Student: Which surface of thymidylate kinase from Flavobacteriales does this 90-residue minibinder cover?

Target sequence: MKLAIIIEGIQNSGKTSTILHFVNQYQNRTLKQLRAGWQNLFINPLIFSTLKVNPYVISSSPSESGVKLGQRFQNYKGLPDILILAEQLNGKNQLDTEAFLINNGYNIIKHQINNINGSSDWERFDKSNKVLKLTNRSNEIMLDIINFIKINNII

Starting binder: MNVDFAKLAARVKEKFKDRAESVTASEIDIENGRGAYLIIRFKNGDYLGFVVRVRDGGEVNVKLDDQSNDPKVDVDEVSRAVYDRAKAQL

Tutor: It covers a strand region around target Ala36 and the neighboring helices and loops from Glu64 to Tyr76, mainly using its own strands. The structures and binding effects here are plausible, but all are computed rather than measured. Each mutant is compared with the baseline, the best design so far.

Student: Does I28K/D70S weaken or strengthen binding?

Tutor: It weakens predicted binding greatly. Binder Ile28 rests against target Gly66 and Val67, while binder Asp70 has no steady partner. The mutant cannot be placed reliably. Lysine's charge may suit that nonpolar patch poorly, but the two substitutions aren't separated.

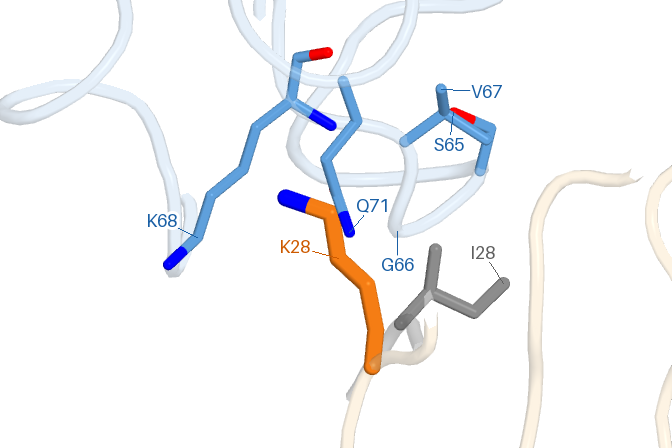
I28K is overlaid on the baseline pose near target Gly66 and Val67, with the old side chain gray, the new one orange and target residues blue. Each close-up shows one of several predicted models, with close polar atoms joined by dashes; some don't hold up in repeat predictions, and the text doesn't count them.

Student: What is the verdict on S26L: tighter, looser or the same?

Tutor: Looser, by prediction. Binder Ser26, on the first strand, hydrogen-bonds to target Gln74. Leucine removes the hydroxyl and adds bulk, which may be why no dependable pose emerges.

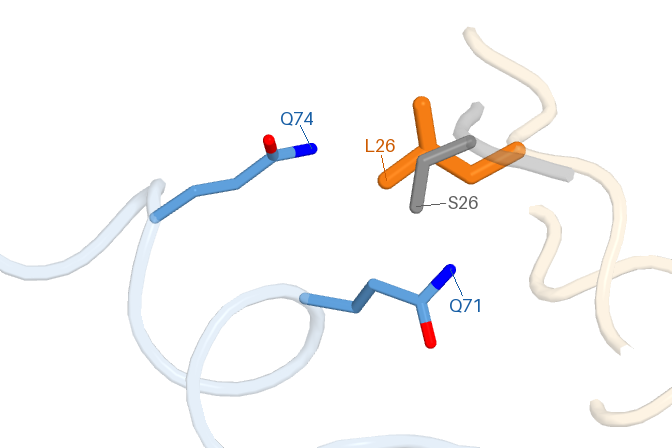
S26L is shown with target Gln71 and Gln74.

Student: Is E77A a gain or a loss?

Tutor: Seemingly a wash for modelled binding. Position 77 lies in the binder's second helix, where neither glutamate nor alanine keeps contact with the target.

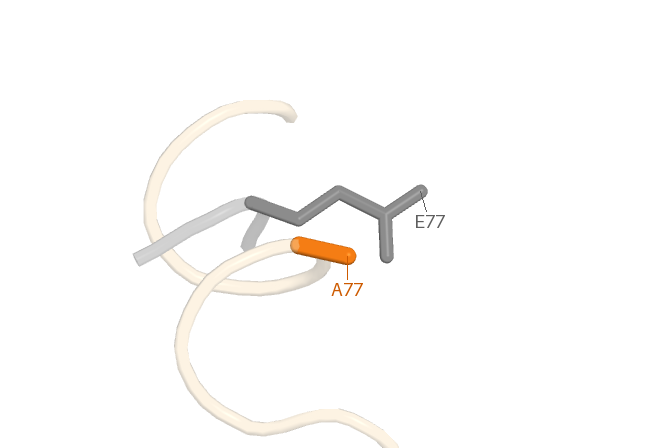
E77A is shown with no target residue near enough to draw.

Student: Where does Y37R belong: stronger binder, weaker binder or no change?

Tutor: Weaker binder, as computed. Tyr37, on the binder's second strand, lies against target Val67 and Arg72 and hydrogen-bonds to the latter. The mutant's placement is uncertain, plausibly because one arginine would repel the other.

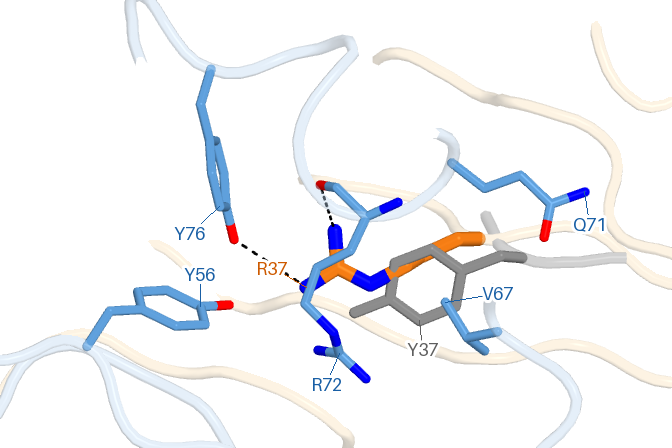
Y37R is shown with target Val67, Gln71 and Arg72.

Student: Does I28M/D29T strengthen binding or weaken it?

Tutor: It is predicted to weaken it, leaving no trustworthy pose. In the baseline, binder Ile28 meets target Gly66 and Val67, and binder Asp29 bonds through its backbone to target Lys92. Flexible methionine might fit less snugly, or threonine might reshape the loop.

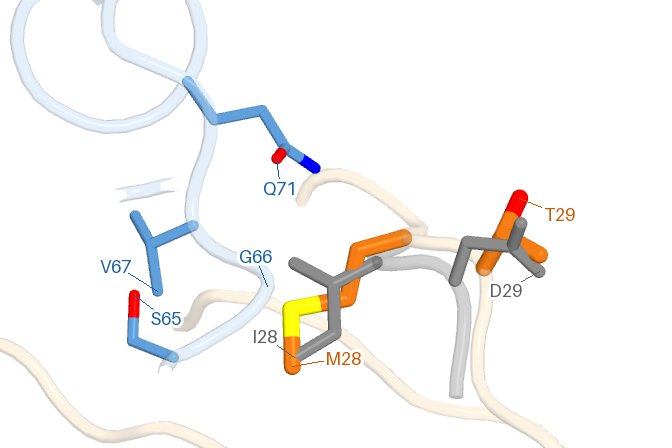
I28M/D29T is shown with target Gly66, Val67 and Gln71.

Student: Tighter, looser or the same for Y37L/P71V?

Tutor: Far looser in the prediction, with no reliable placement. Leucine lacks the ring and hydroxyl that binder Tyr37 offers target Val67 and Arg72. Binder Pro71 has no steady contact, but replacing it could also disturb its loop.

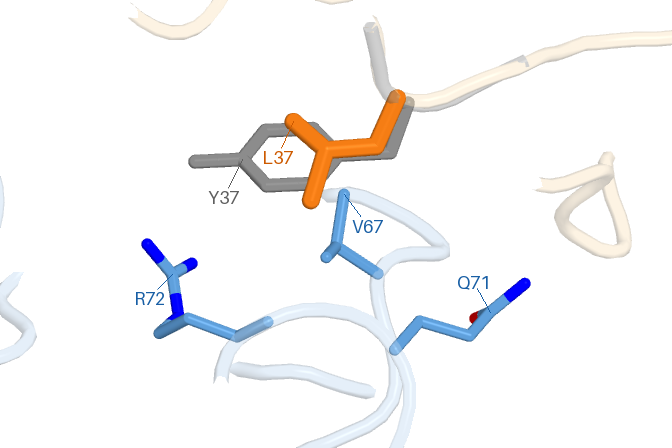
Y37L is overlaid on the baseline pose beside target Val67, Gln71 and Arg72.

Student: Would you call E27A/I39R a gain or a loss?

Tutor: A predicted loss, and the pose becomes uncertain. Binder Glu27 bonds to target Gln71 through its backbone, which alanine retains. Binder Ile39, on the second strand, grazes target Gln71, Arg72, Gln74 and Asn75. Added positive charge there is a suspect, though neither substitution is isolated.

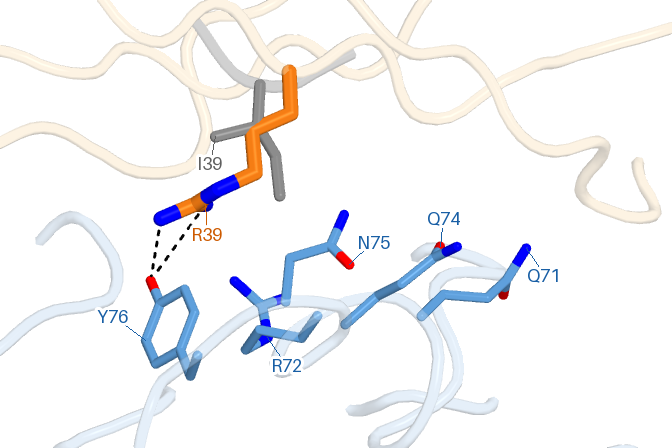
I39R is shown with target Arg72, Gln74 and Asn75.

Student: Which bin takes N69I: stronger, weaker or no change?

Tutor: No change is expected. Binder Asn69, in a loop, skims target Arg29 and Asn40. Isoleucine leans on target Trp38 instead, without evident benefit, so it isn't kept.

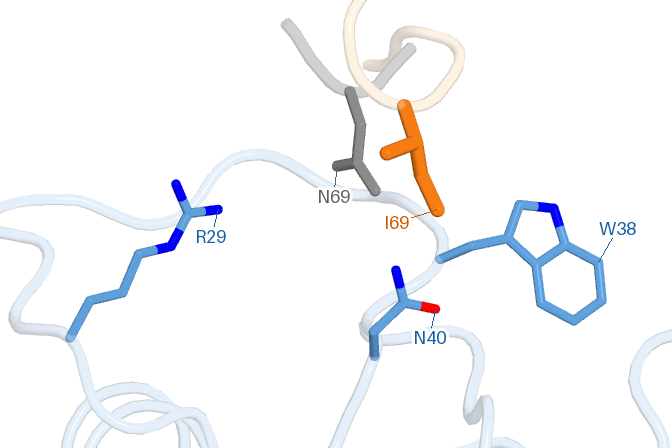
N69I is shown with target Arg29, Trp38 and Asn40.

Student: Does E27G/I28M weaken or strengthen binding?

Tutor: It weakens computed binding, and no convincing pose remains. Glycine may loosen the binder strand that bonds to target Gln71. Methionine again replaces the isoleucine against target Gly66 and Val67, but with a companion substitution the blame stays unsettled.

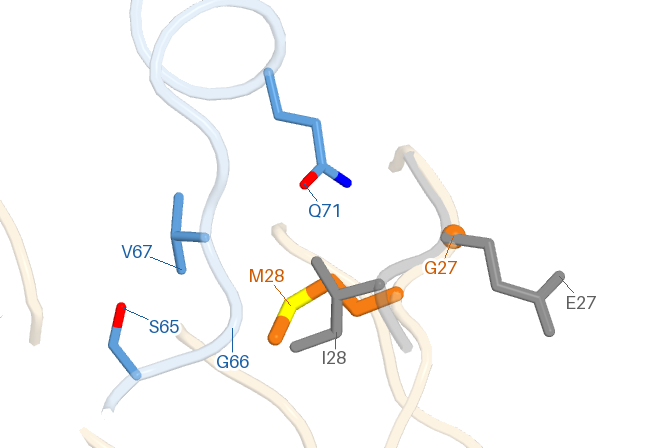
E27G/I28M is shown with target Gly66, Val67 and Gln71.

Student: What is your verdict on I30W?

Tutor: About the same, as modelled. Binder Ile30 only brushes target Lys92 from a loop, and tryptophan finds no lasting partner. The starting design remains the baseline.

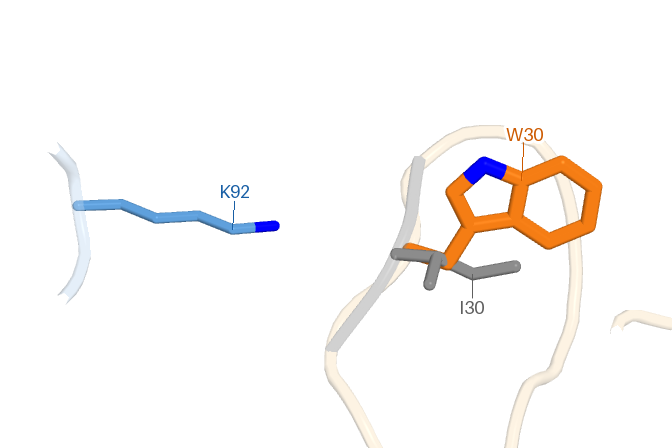
I30W is shown with target Lys92.

Student: Is L64D a gain or a loss?

Tutor: A predicted gain, and it becomes the baseline. Leu64, on the binder's fourth strand, lies against target Arg35 and bonds to it through the backbone. Aspartate hardly reaches that arginine. Binder Thr24 also lets go of target Asn75, and binder Tyr37 loses its bond to target Arg72, while binder Tyr37 and Asp66 gain packing against target Gln71 and Tyr56 respectively. Charge attraction may help, but the contacts don't clearly explain the gain.

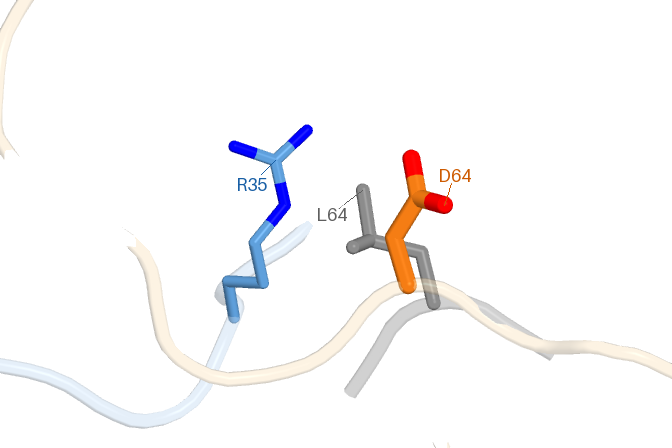
L64D is shown with target Arg35.

Student: Sort R41P/D64I: stronger, weaker or no change?

Tutor: Weaker, by prediction. Binder Arg41 rests on target Asn75, and proline gives that up, although binder Ile64 gains packing against target Arg35 and some contacts form elsewhere. Proline lacks a backbone NH and may distort the second strand, but losing the aspartate could matter too.

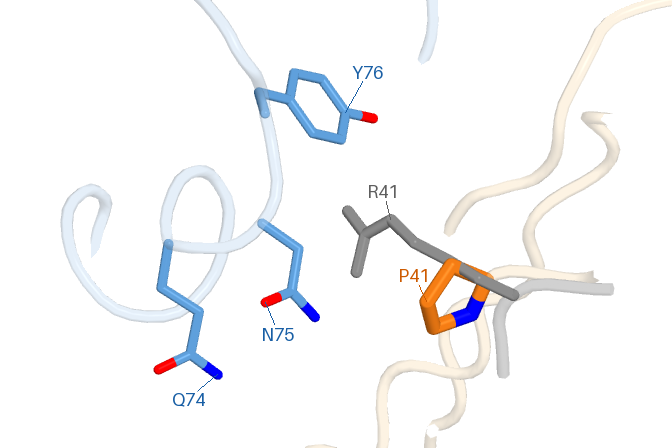
R41P is shown with target Gln74, Asn75 and Tyr76.

Student: Does I39F weaken or strengthen binding?

Tutor: It strengthens predicted binding and joins L64D in the baseline. Isoleucine merely grazes target Gln74, whereas phenylalanine settles against target Asn75 and Tyr76, suggesting that the ring spans a gap. Binder Thr24 regains its bond to Asn75, and binder Asp64 forms a salt bridge with target Arg35, though binder Tyr37 and Asp66 shed some packing.

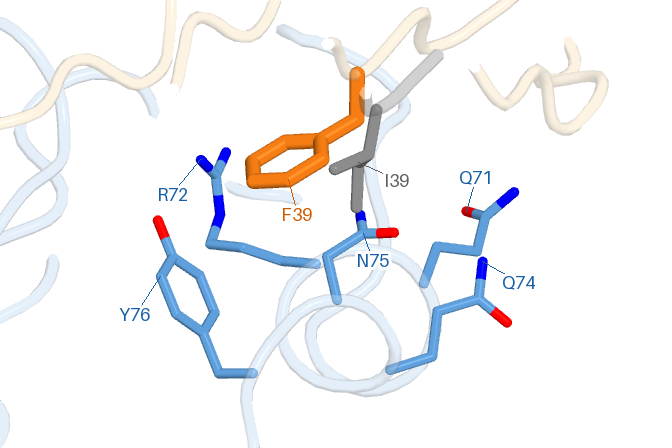
I39F is shown with target Gln74, Asn75 and Tyr76.

Student: Is Y37I tighter, looser or the same?

Tutor: Much looser, as computed, with no credible pose. In this baseline, binder Tyr37 sits against target Val67. Isoleucine is hydrophobic too, so the ring's reach and shape probably matter.

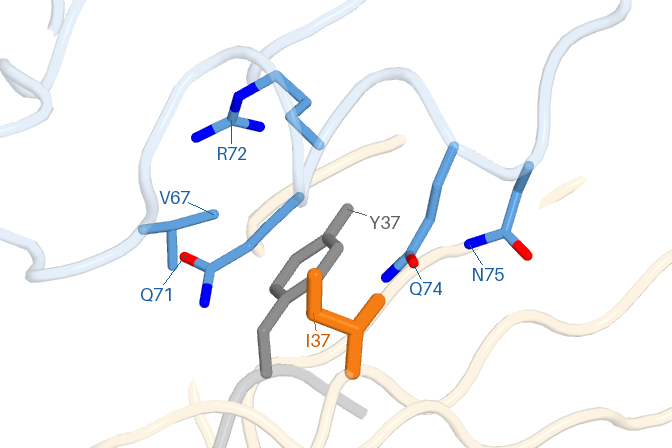
Y37I is shown with target Val67, Gln71 and Arg72.

Student: In your view, is D64L/D66A a gain or a loss?

Tutor: A gain in modelled binding, and both substitutions enter the baseline. Restoring binder Leu64 trades the salt bridge with target Arg35 for a backbone hydrogen bond, keeping the packing. Along the same strand, alanine still touches target Ala36 but drops the aspartate's bonds to target Tyr56, Tyr76 and Arg72. Binder Tyr37 bonds to Arg72 again. Perhaps burying Asp66 costs more in lost water than its bonds repay, though D66A isn't seen alone.

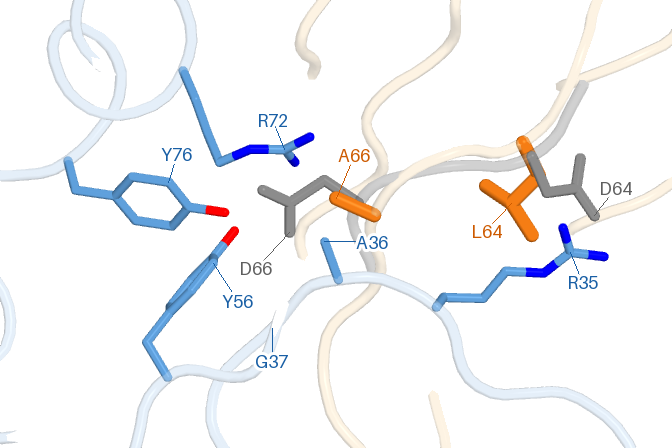
D64L/D66A is shown with target Arg35, Ala36, Tyr56, Arg72 and Tyr76.

Student: Is D29Q/D70W a stronger binder, a weaker one or unchanged?

Tutor: Essentially unchanged in the prediction, so the baseline stays. Either residue at binder position 29 just skims target Lys92. Binder Asp70 now has a salt bridge with target Arg29, which tryptophan exchanges for packing against target Arg29 and Leu31. The trade seems roughly even.

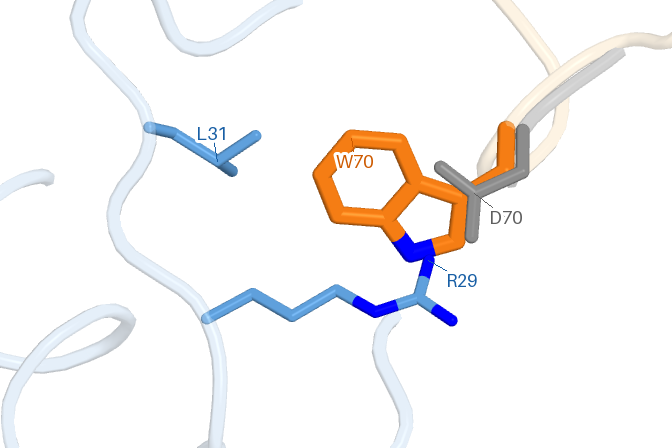
D70W is shown with target Arg29 and Leu31.

Student: Does D65Q/A66W weaken or strengthen binding?

Tutor: It sharply weakens expected binding, and the mutant can't be positioned with confidence. Binder Asp65 pairs backbone to backbone with target Ala36 and forms a salt bridge with target Arg72. Glutamine removes that charge, while tryptophan may crowd the spot where binder Ala66 meets Ala36. Either could contribute.

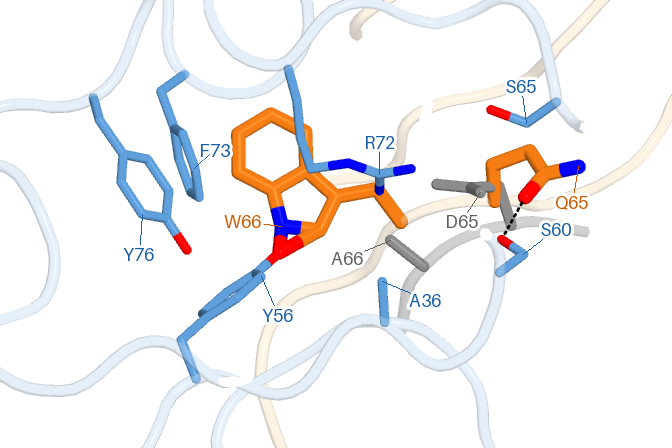
D65Q/A66W is shown with target Ala36, Tyr56, Arg72 and Tyr76.

Student: What is the verdict on A66F?

Tutor: Far looser, by prediction, with no dependable pose. Alanine fits against target Ala36, and this single substitution suggests there is too little room for a ring.

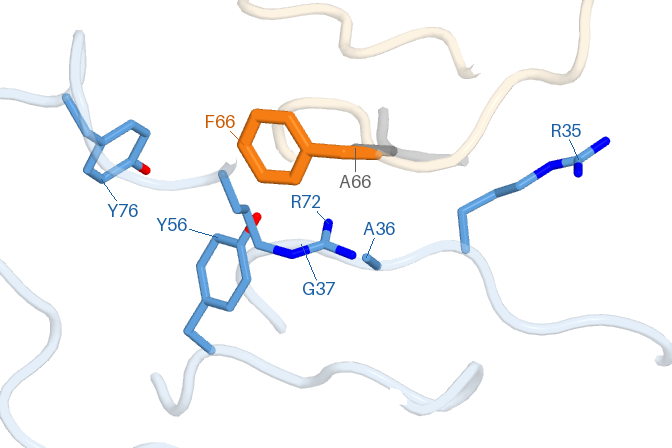
A66F is shown with target Ala36, Tyr56, Arg72 and Tyr76.

Student: Which design ranks best overall?

Tutor: The one carrying I39F/D66A, with binder position 64 back at leucine. Its predicted binding is far better than the start's, and its interface is modelled confidently.

Its sequence is: MNVDFAKLAARVKEKFKDRAESVTASEIDIENGRGAYLFIRFKNGDYLGFVVRVRDGGEVNVKLDAQSNDPKVDVDEVSRAVYDRAKAQL

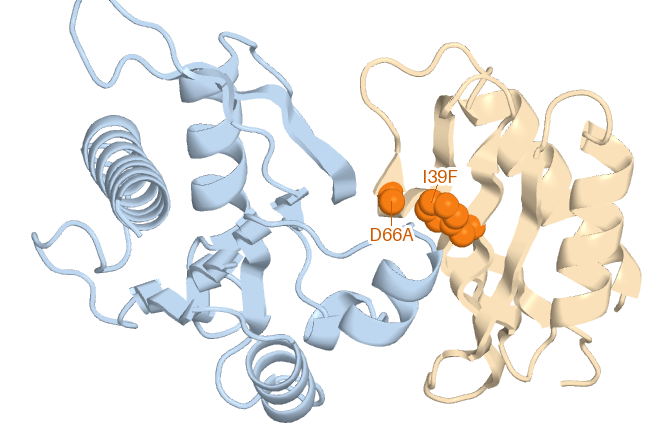
The whole complex shows the target in pale blue and the binder in pale orange, with the I39F/D66A side chains as orange spheres.

Student: What does this target want from a binder?

Tutor: The predictions favor aromatic rings on the binder's second strand: Tyr37 against target Val67 and Arg72, and Phe39 against target Asn75 and Tyr76. On the fourth strand, they favor small Ala66 beside target Ala36. The best design also pairs the backbones of its Asp65 and Gln67 with Ala36, and sets the charge of Asp65 against target Arg72. Binder position 64 accepts leucine or aspartate beside target Arg35, depending on context.

On the first strand, they favor small, polar Ser26 for target Gln74 and, less certainly, Ile28 near target Gly66. They argue against leucine at binder position 26, arginine or aliphatic replacements at 37, and large rings at 66. Paired substitutions also cast doubt on glycine or proline in the contacting strands, and on positive charge at 28 or 39. Extra hydrophobic bulk at loop positions 30, 69 and 70 brings no predicted benefit.